# Tuning a minibinder against the ribonuclease VapC

The target is the ribonuclease VapC from Verrucomicrobiota: MPAFLLDTNVLSEIRKGPSRAQPEVWQWWLAMKDQPLFLSVMTLGEIRKGIDRIASRDQPQALLLERWLEEVKESFKAQLIDITPAIAERWGRLQAIRVLPEVDALLASTALHHDLTLVTRNEVDFDGLGVRVLNPFLKG

The starting design is an 89-residue minibinder: MTIAQLIKAIAKLLKLLPKAIEVYEKSKGNPKKAFQAKAQVEQLILRLNFAIKTLIAKLNGGDDDDDEDSFATSFWLMDEEEYRRRRRR

Modelled complex:
Amino acid sequence: MPAFLLDTNVLSEIRKGPSRAQPEVWQWWLAMKDQPLFLSVMTLGEIRKGIDRIASRDQPQALLLERWLEEVKESFKAQLIDITPAIAERWGRLQAIRVLPEVDALLASTALHHDLTLVTRNEVDFDGLGVRVLNPFLKG
Amino acid sequence: MTIAQLIKAIAKLLKLLPKAIEVYEKSKGNPKKAFQAKAQVEQLILRLNFAIKTLIAKLNGGDDDDDEDSFATSFWLMDEEEYRRRRRR
């Protein structure tokens, strides 16, 4: 029984809705949404960063993203994974042997710790780390 | 989402919840499986609560179309039949 960790790009694509999201991603979501699905707390941070970066330049969009962030927090309450000491140590071991952006390494470490399949657009970035990866943007 | 679609979503969640609880009960002694299973039970309860609240709001308001644009509604409640319908012209 597969369990998934979604990265921010996948979540953002699904946010576009059934009409605008890539059909492959939305169809994957519909087929898999009844399986255990998780987010890292780092995804909340990435969304917050995006909101605050545009707040002075595009307040209407920032307000829409604020509403989205609240929906994500309410929807994934039980399935938001903290960065625990165990995950932090795994992150440190991974970074010692592989150069990755910090958030990507935290996602891989979270997925490895909880035996999750990481769902991402950038599957090749995780080759060789022992984490299972799935790219729903690819045409099947 | 229509009232009929919300009732269908609620019925599906009610079928899924006992299965998820059984998985959790069988996961005793395996911390990783127990973590995943418990989170899934809690998530299904949250989805069910959201679906019921959405249905109540629709019955009280009658014509609120916000559901189609809501992230939470599309993300958790839409099924494949509704998706195909929306893509039909």
């Amino acid at each position: 029984m597969p369990a998934f960790l979604l990265d921010t790009n996948v979540l953002s694509e699904i946010r576009k809705g059934p009409s605008r999201a890539q059909p492959e991603v939305w169809q994957w979501w519909l087929a898999m949404k009844d399986q255990p699905l998780f987010l890292s707390v780092m995804t909340l941070g990435e969304i917050r960063k995006g909101i605050d970066r545009i707040a002075s330049r595009d307040q209407p969009q920032a307000l829409l993203l604020e509403r989205w962030l609240e929906e994500v927090k309410e929807s994934f309450k039980a399935q938001l994974i903290d960065i625990t000491p165990a995950i932090a140590e795994r992150w440190g071991r991974l970074q010692a042997i592989r150069v990755l952006p910090e958030v990507d390494a935290l996602l891989a470490s979270t997925a490895l710790h909880h035996d999750l399949t990481l769902v991402t657009r950038n599957e090749v970035d995780f080759d060789g780390l022992g984490v299972r990866v799935l790219n729903p943007f690819l045409k099947g | 989402m229509t009232i009929a679609q919300l009732i269908k979503a609620i019925a599906k969640l009610l079928k899924l919840l006992p299965k998820a609880i059984e998985v959790y009960e069988k996961s005793k002694g395996n911390p990783k499986k127990a973590f995943q299973a418990k989170a899934q039970v809690e998530q299904l309860i949250l989805r069910l609560n959201f679906a019921i609240k959405t249905l109540i709001a629709k019955l009280n308001g009658g014509d609120d179309d916000d559901d189609e644009d809501s992230f939470a509604t599309s993300f958790w409640l839409m099924d494949e039949e509704e998706y195909r319908r929306r893509r039909r012209r």

The site has two main parts. Binder helix 2 lies across target loops bearing Asp34, Pro36, Phe38 and Gln79, with helix 1 also reaching Asp34. Binder helices 3 and 4 cover a largely helical target surface that includes Ile14, Trp26, Trp29 and Trp68.

All structures and binding outcomes here are computed, not measured. Each round mutates the running best, initially the starting design, and only predicted improvements are carried forward.

## Round 1: R86Y

R86Y replaces a helix 4 arginine that only grazes target Pro18. The variant's predicted affinity roughly matches the running best, so Arg86 stays. The tyrosine rests against target Pro18 and Ser19, but extra contact at this edge seems to add little.

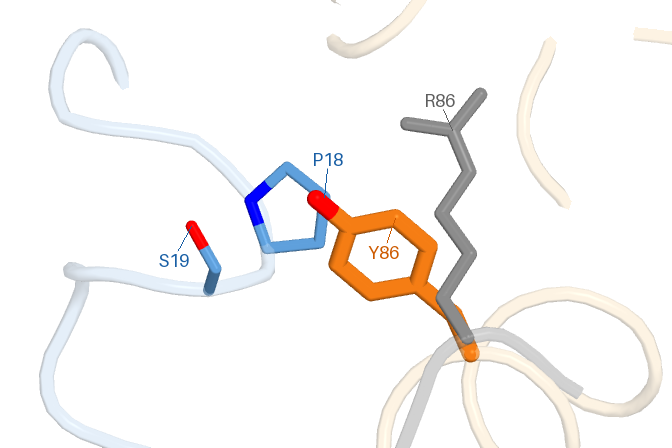
R86Y, with the old side chain in gray, the new one in orange, and target Pro18 and Ser19 in blue. In every panel, a dashed line is a polar contact in that particular model; the text counts only contacts that most of the models share.

## Round 2: R47E

R47E reverses the charge of a helix 2 arginine that forms a salt bridge with target Asp34 and a hydrogen bond to the backbone of target Lys33. Predicted affinity falls sharply, and no reliable binding pose emerges. Glutamate cannot donate that hydrogen bond and probably repels Asp34.

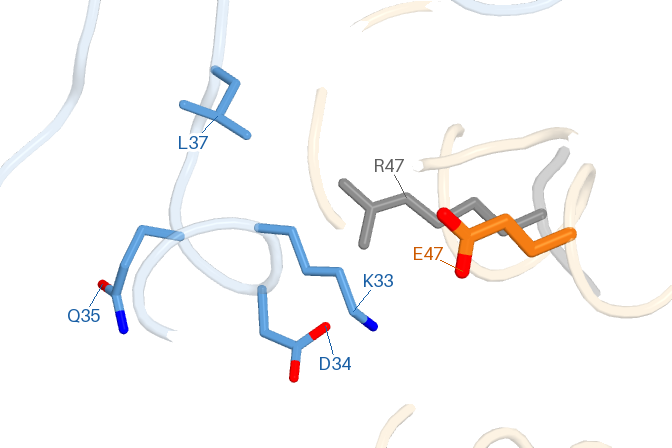
R47E overlaid on the earlier pose, beside target Lys33 and Asp34.

## Round 3: V23T and R47Q

V23T alters a helix 1 valine that brushes target Met1, while R47Q removes the charge paired with target Asp34. With both included, the binder is expected to underperform the running best by a wide margin. Its placement is uncertain. The mutations are not separated, but round 2 also points to the lost salt bridge as a likely cause.

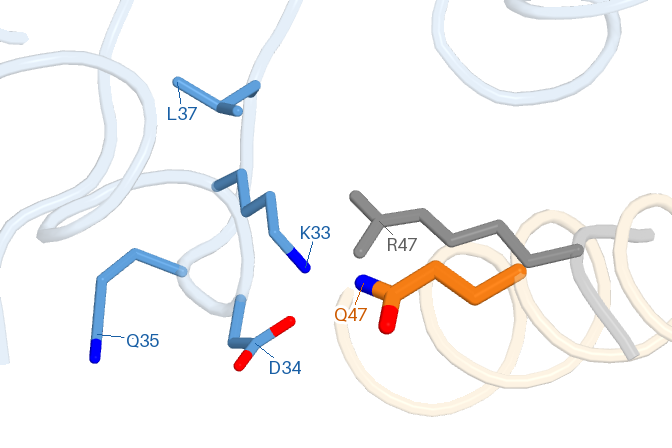
R47Q overlaid on the earlier pose, near target Lys33, Asp34 and Gln35.

## Round 4: E42D and Q43L

In helix 2, E42D shortens a side chain lying against target Ala78, and Q43L removes the amide from one touching target Gln79. Computed affinity decreases, with no dependable pose. Lost reach or lost polarity could be responsible.

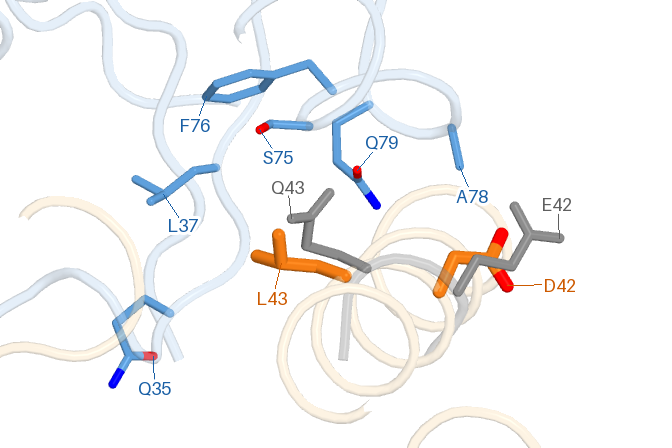
E42D and Q43L near target Ser75, Ala78 and Gln79.

## Round 5: L16I

L16I moves the branch point of a helix 1 side chain resting on target Asp34. Predicted affinity stays about level, and Leu16 remains. Isoleucine makes the same contact, suggesting that exact shape matters little here.

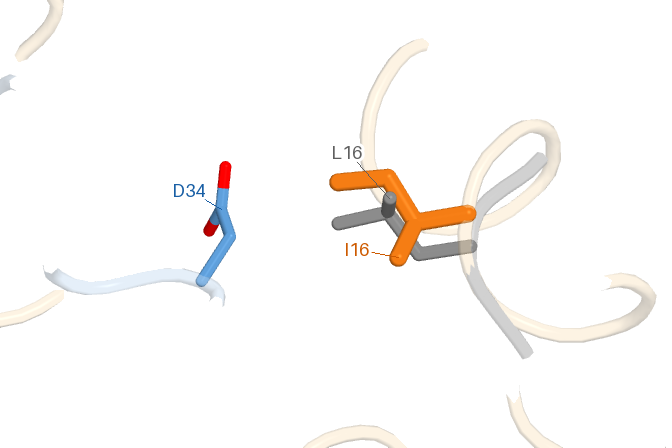
L16I beside target Asp34.

## Round 6: F35Q and Q40V

F35Q replaces a helix 2 ring nestled against target Phe38, Ile81 and His114. Q40V replaces a glutamine that hydrogen-bonds to the target's Asp34 backbone and touches its Gln35 and Pro36. With this pair, the binder is predicted to underperform the running best. No clear pose results. Losing the aromatic packing is a plausible cost, though valine may contribute.

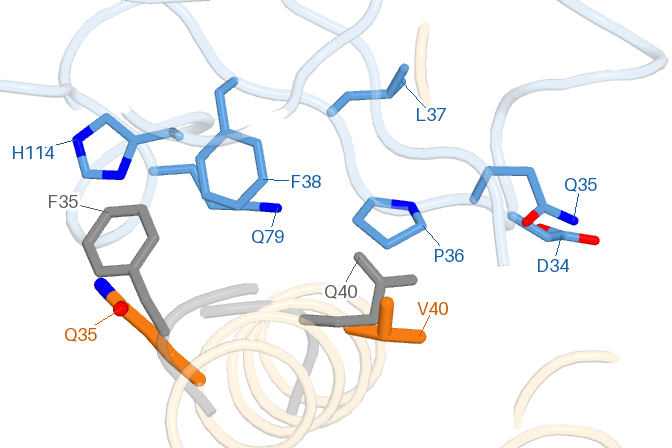
F35Q and Q40V with target Asp34, Pro36, Phe38 and His114.

## Round 7: S74L

S74L enlarges a helix 3 serine that touches target Trp26. Predicted affinity increases, making this the running best. Leucine also lies against Trp26, and the backbone of binder Ala72 gains a hydrogen bond to target Glu71. A larger nonpolar side chain probably covers the indole ring better than serine can.

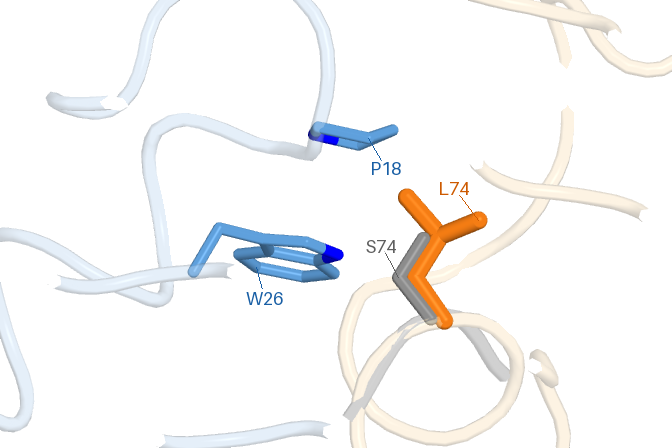
S74L beside target Pro18 and Trp26.

## Round 8: Q40D

Q40D puts an acid in place of the glutamine that contacts the target's Pro36 and Asp34 backbone. Modelled affinity falls steeply, leaving no trustworthy pose. Aspartate likely suffers from bringing negative charge close to Asp34 and its backbone carbonyl.

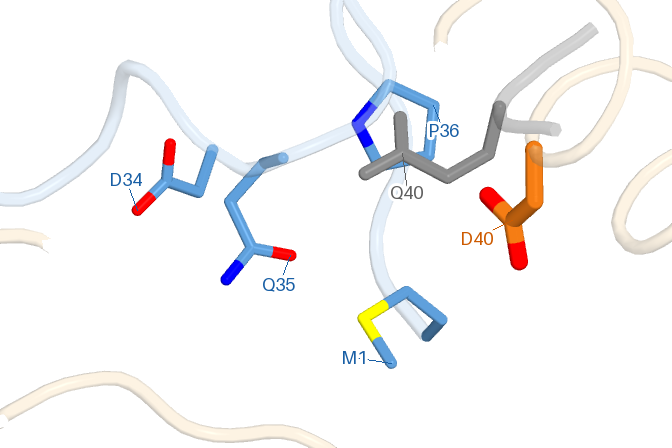
Q40D near target Asp34, Gln35 and Pro36.

## Round 9: L16Y and Q40H

L16Y and Q40H put rings at two binder positions that contact target Asp34, the first by packing and the second by a hydrogen bond to its backbone. With both present, the binder is expected to trail the running best.

Tyr16 hydrogen-bonds to Asp34, while His40 keeps the backbone bond and lies along target Asp34 to Pro36. However, binder Leu74 loses target Trp26, and binder Ala72 loses its bond to target Glu71. Bulk at one end may shift the binder and loosen the other.

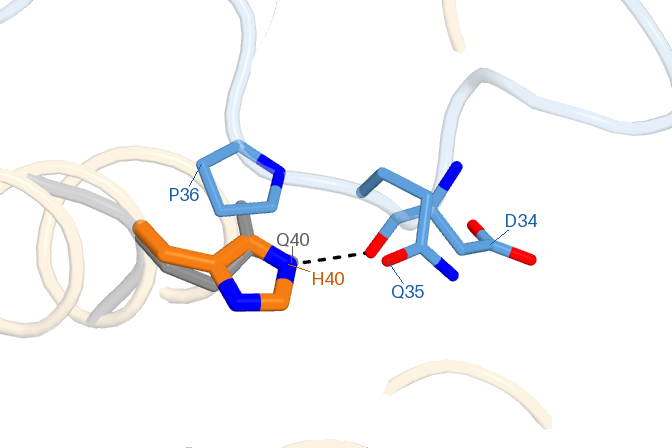
Q40H alongside target Asp34, Gln35 and Pro36.

## Round 10: A39Y and R89Q

A39Y enlarges a helix 2 alanine tucked against target Phe38 and Gln79, its backbone bonded to the latter. R89Q changes the binder's last residue, which has no lasting target contact. Predicted affinity decreases greatly, and the pose is unresolved. The likelier cause is that tyrosine cannot fit where a methyl group sits.

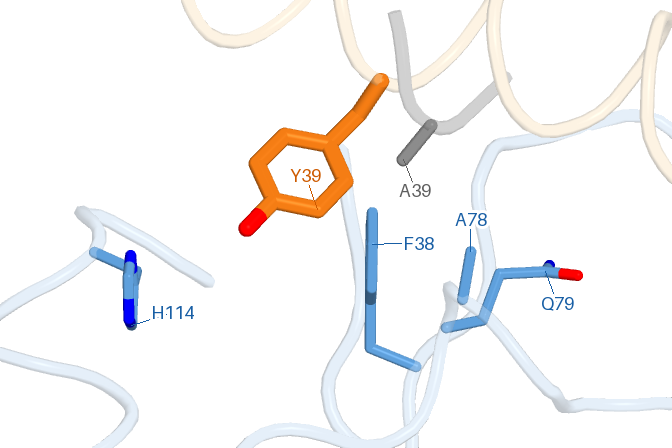
A39Y among target Phe38, Ala78, Gln79 and His114.

## Round 11: F35A and Q43R

F35A removes the ring that meets target Phe38, Ile81 and His114, and Q43R adds length and charge beside target Gln79. Computed affinity falls far below the running best, without a convincing pose. As in round 6, lost aromatic packing is a reasonable suspect, but it is not tested alone.

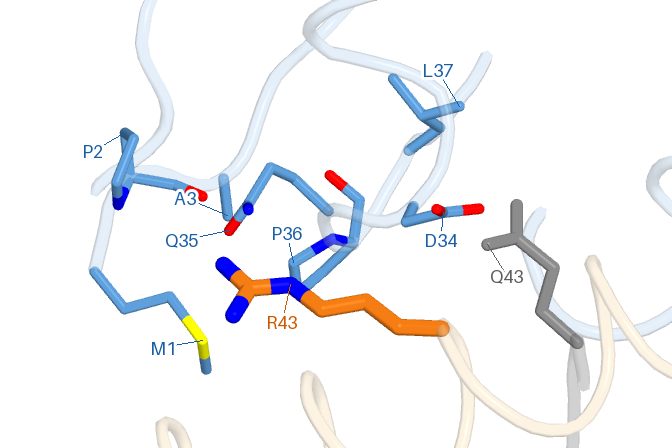
Q43R overlaid on the earlier pose, near target Asp34, Gln35, Pro36 and Leu37.

## Round 12: Q40L and A72L

Q40L replaces the glutamine bonded to the target's Asp34 backbone. A72L enlarges a helix 3 alanine whose backbone bonds to target Glu71. With this pair, the binder is predicted to outbind the running best, and both are kept.

Leu40 rests on target Pro36 and Leu72 on target Glu71. Both old hydrogen bonds disappear, as does one from the binder's Phe71 backbone to Glu71. Nonpolar packing apparently more than compensates, although neither leucine can be credited alone.

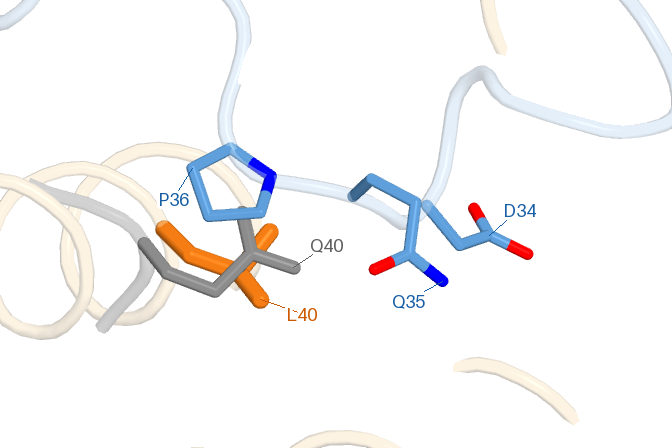
Q40L next to target Asp34, Gln35 and Pro36.

## Round 13: A39G

A39G deletes the methyl group touching target Phe38. Predicted affinity is about equal to the running best, so Ala39 stays. Glycine gives up that contact and makes a backbone hydrogen bond to target Gln79, perhaps an even trade.

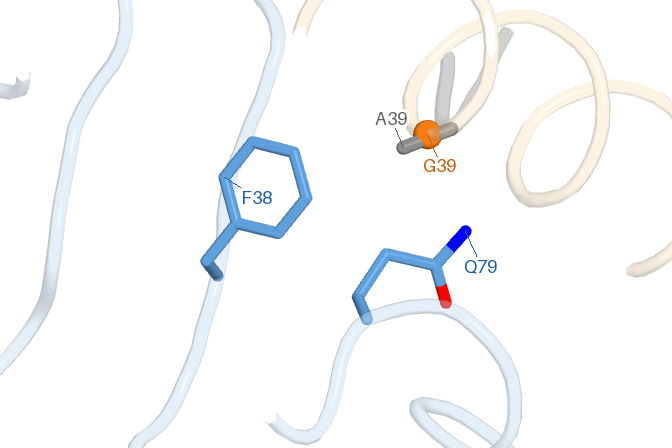
A39G beside target Phe38 and Gln79.

## Round 14: L16M and E80L

L16M changes the leucine on target Asp34, and E80L changes a helix 4 glutamate that skims target Leu30. Modelled affinity stays roughly level, and neither is kept. Met16 still meets Asp34, Leu80 only grazes target Gln27 and Leu30, and binder Arg87 picks up target Pro23. These contacts seem too peripheral to matter much.

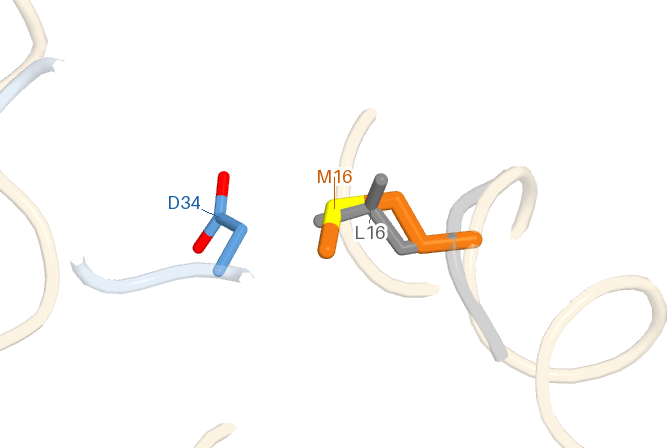
L16M next to target Asp34.

## Round 15: F71W and F75I

In helix 3, F71W enlarges a ring touching target Arg15 and Trp68. F75I replaces one set among target Leu11, Ile14, Trp29 and Phe76. With both included, the binder is expected to outbind the running best, and it takes over.

Trp71 keeps its partners and adds target Glu71 and Val72. Ile75 contacts target Ile14, Trp26 and Trp29, retaining a backbone hydrogen bond to Trp29, while binder Trp76 loses its bond to target Ser75. The gain may come from the broader indole, the isoleucine's fit, or both.

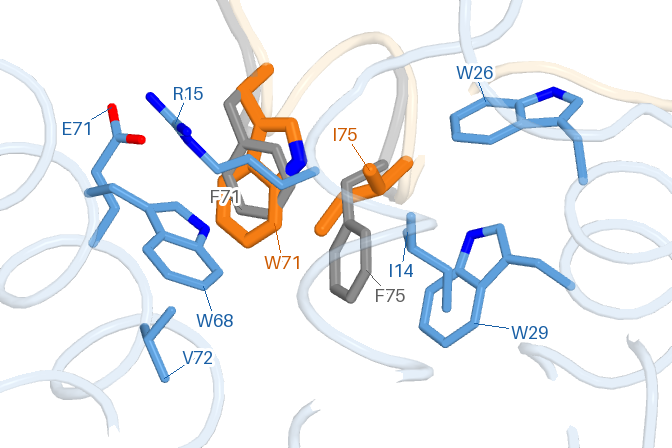
F71W and F75I among target Ile14, Arg15, Trp26, Trp29 and Trp68.

## Round 16: A39E and L46G

A39E replaces the alanine against target Phe38, and L46G strips a helix 2 leucine that just reaches target Glu74 and Ser75. Predicted affinity drops heavily, and no pose is well defined. Glutamate may force charge into a tight space, while glycine may destabilize the helix.

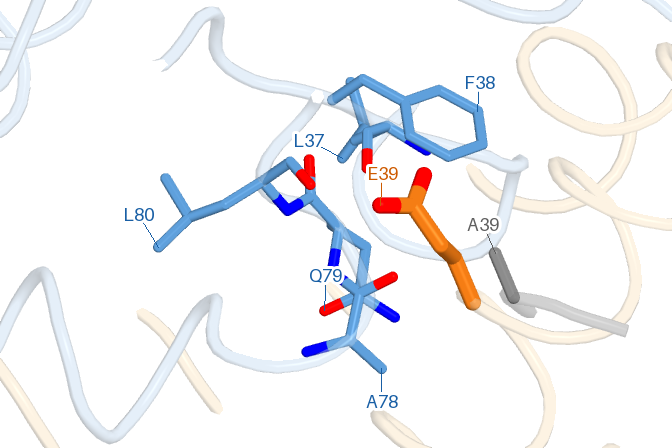
A39E overlaid on the earlier pose, near target Phe38, Ala78 and Gln79.

## Round 17: Q36Y

Q36Y replaces a helix 2 glutamine that touches target Ala3, Pro36 and Leu116 and hydrogen-bonds to the target backbone at His114 and Asp115. Computed affinity falls. Tyrosine keeps these contacts and adds target Phe38, but binder Lys32 loses its bond to the target's His113 backbone. The ring may displace its neighbors, though the contacts explain the decline only partly.

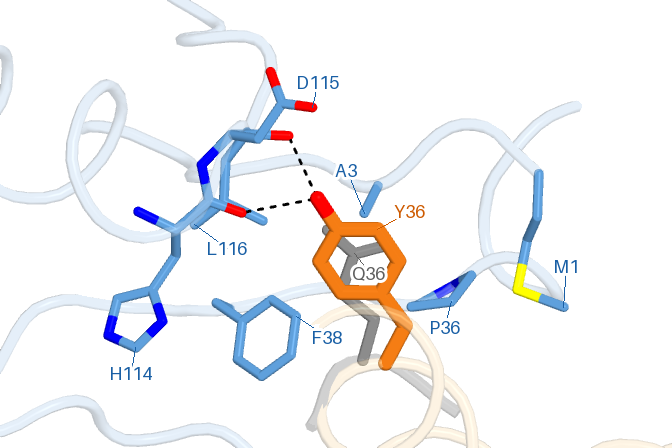
Q36Y among target Ala3, Pro36, Phe38, His114, Asp115 and Leu116.

## Round 18: L46F

L46F enlarges the leucine that only brushes target Glu74 and Ser75. With this mutation, the binder is predicted to outbind the running best, so it is kept. Phenylalanine settles against both residues, and binder Trp76 regains its hydrogen bond to Ser75. The ring probably fills a gap that leucine leaves open.

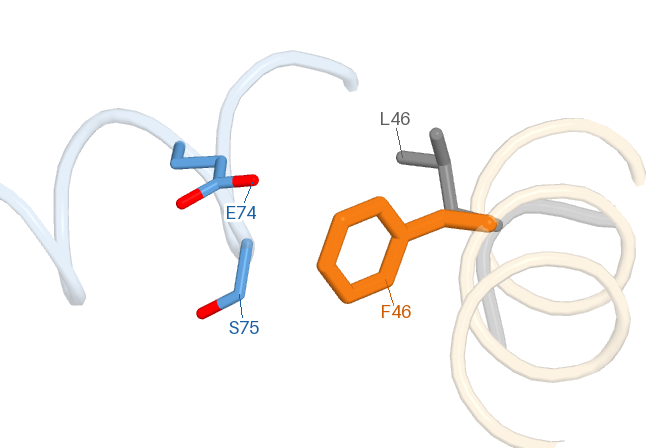
L46F beside target Glu74 and Ser75.

## Round 19: I75K and E80V

I75K puts a charge where isoleucine meets target Ile14, Trp26 and Trp29. E80V alters a glutamate in faint contact with target Gln27 and Leu30. Predicted affinity decreases, and neither is kept.

Lys75 retains those partners and adds target Arg15, while Val80 remains marginal. Binder Trp71 loses hydrogen bonds to the target's Ile14 and Arg15 backbone, and binder Leu74 leaves Trp26. A positive charge in this nonpolar patch, close to Arg15, probably unsettles helix 3 more than new contacts elsewhere can offset.

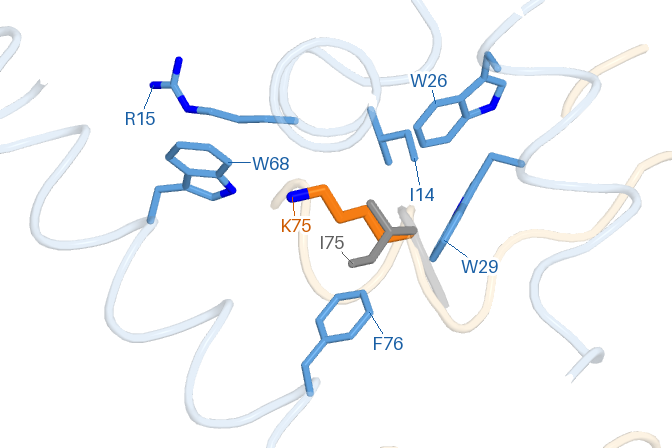
I75K among target Ile14, Arg15, Trp26 and Trp29.

## The final design

The overall best carries Q40L, L46F, F71W, A72L, S74L and F75I. It is predicted to bind far better than the starting design, with a confidently modelled interface.

Final sequence: MTIAQLIKAIAKLLKLLPKAIEVYEKSKGNPKKAFQAKALVEQLIFRLNFAIKTLIAKLNGGDDDDDEDSWLTLIWLMDEEEYRRRRRR

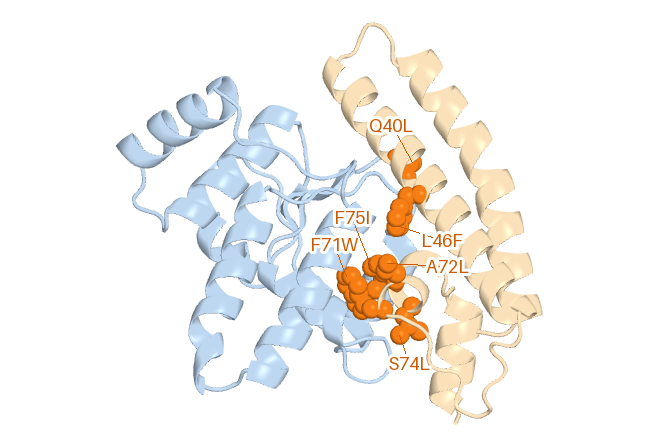
The final complex, with the target in pale blue, the binder in pale orange and the mutated side chains as orange spheres.

## What this target wants from a binder

Along helix 2, the predictions favor Arg47 opposite target Asp34, Gln36 against the target backbone at His114 and Asp115, and Phe46 over target Glu74 and Ser75. Position 39 accepts alanine or glycine. Paired mutations suggest keeping an aromatic ring at 35 against target Phe38 and using leucine at 40 against target Pro36.

Along helix 3, they favor nonpolar coverage, most clearly Leu74 on target Trp26. Trp71, Leu72 and Ile75 fit this pattern, though each arrives in a pair. Binder Trp76 and Tyr83 also contact the target broadly but are untested, while positions 16, 80 and 86 offer no predicted gain.

The predictions argue against acids at binder positions 40 and 47 and tyrosine at 36. With less certainty, they also disfavor a neutral residue at 47, large side chains at 39 and positive charge at 75. A new local contact is worth judging alongside whatever it loosens elsewhere.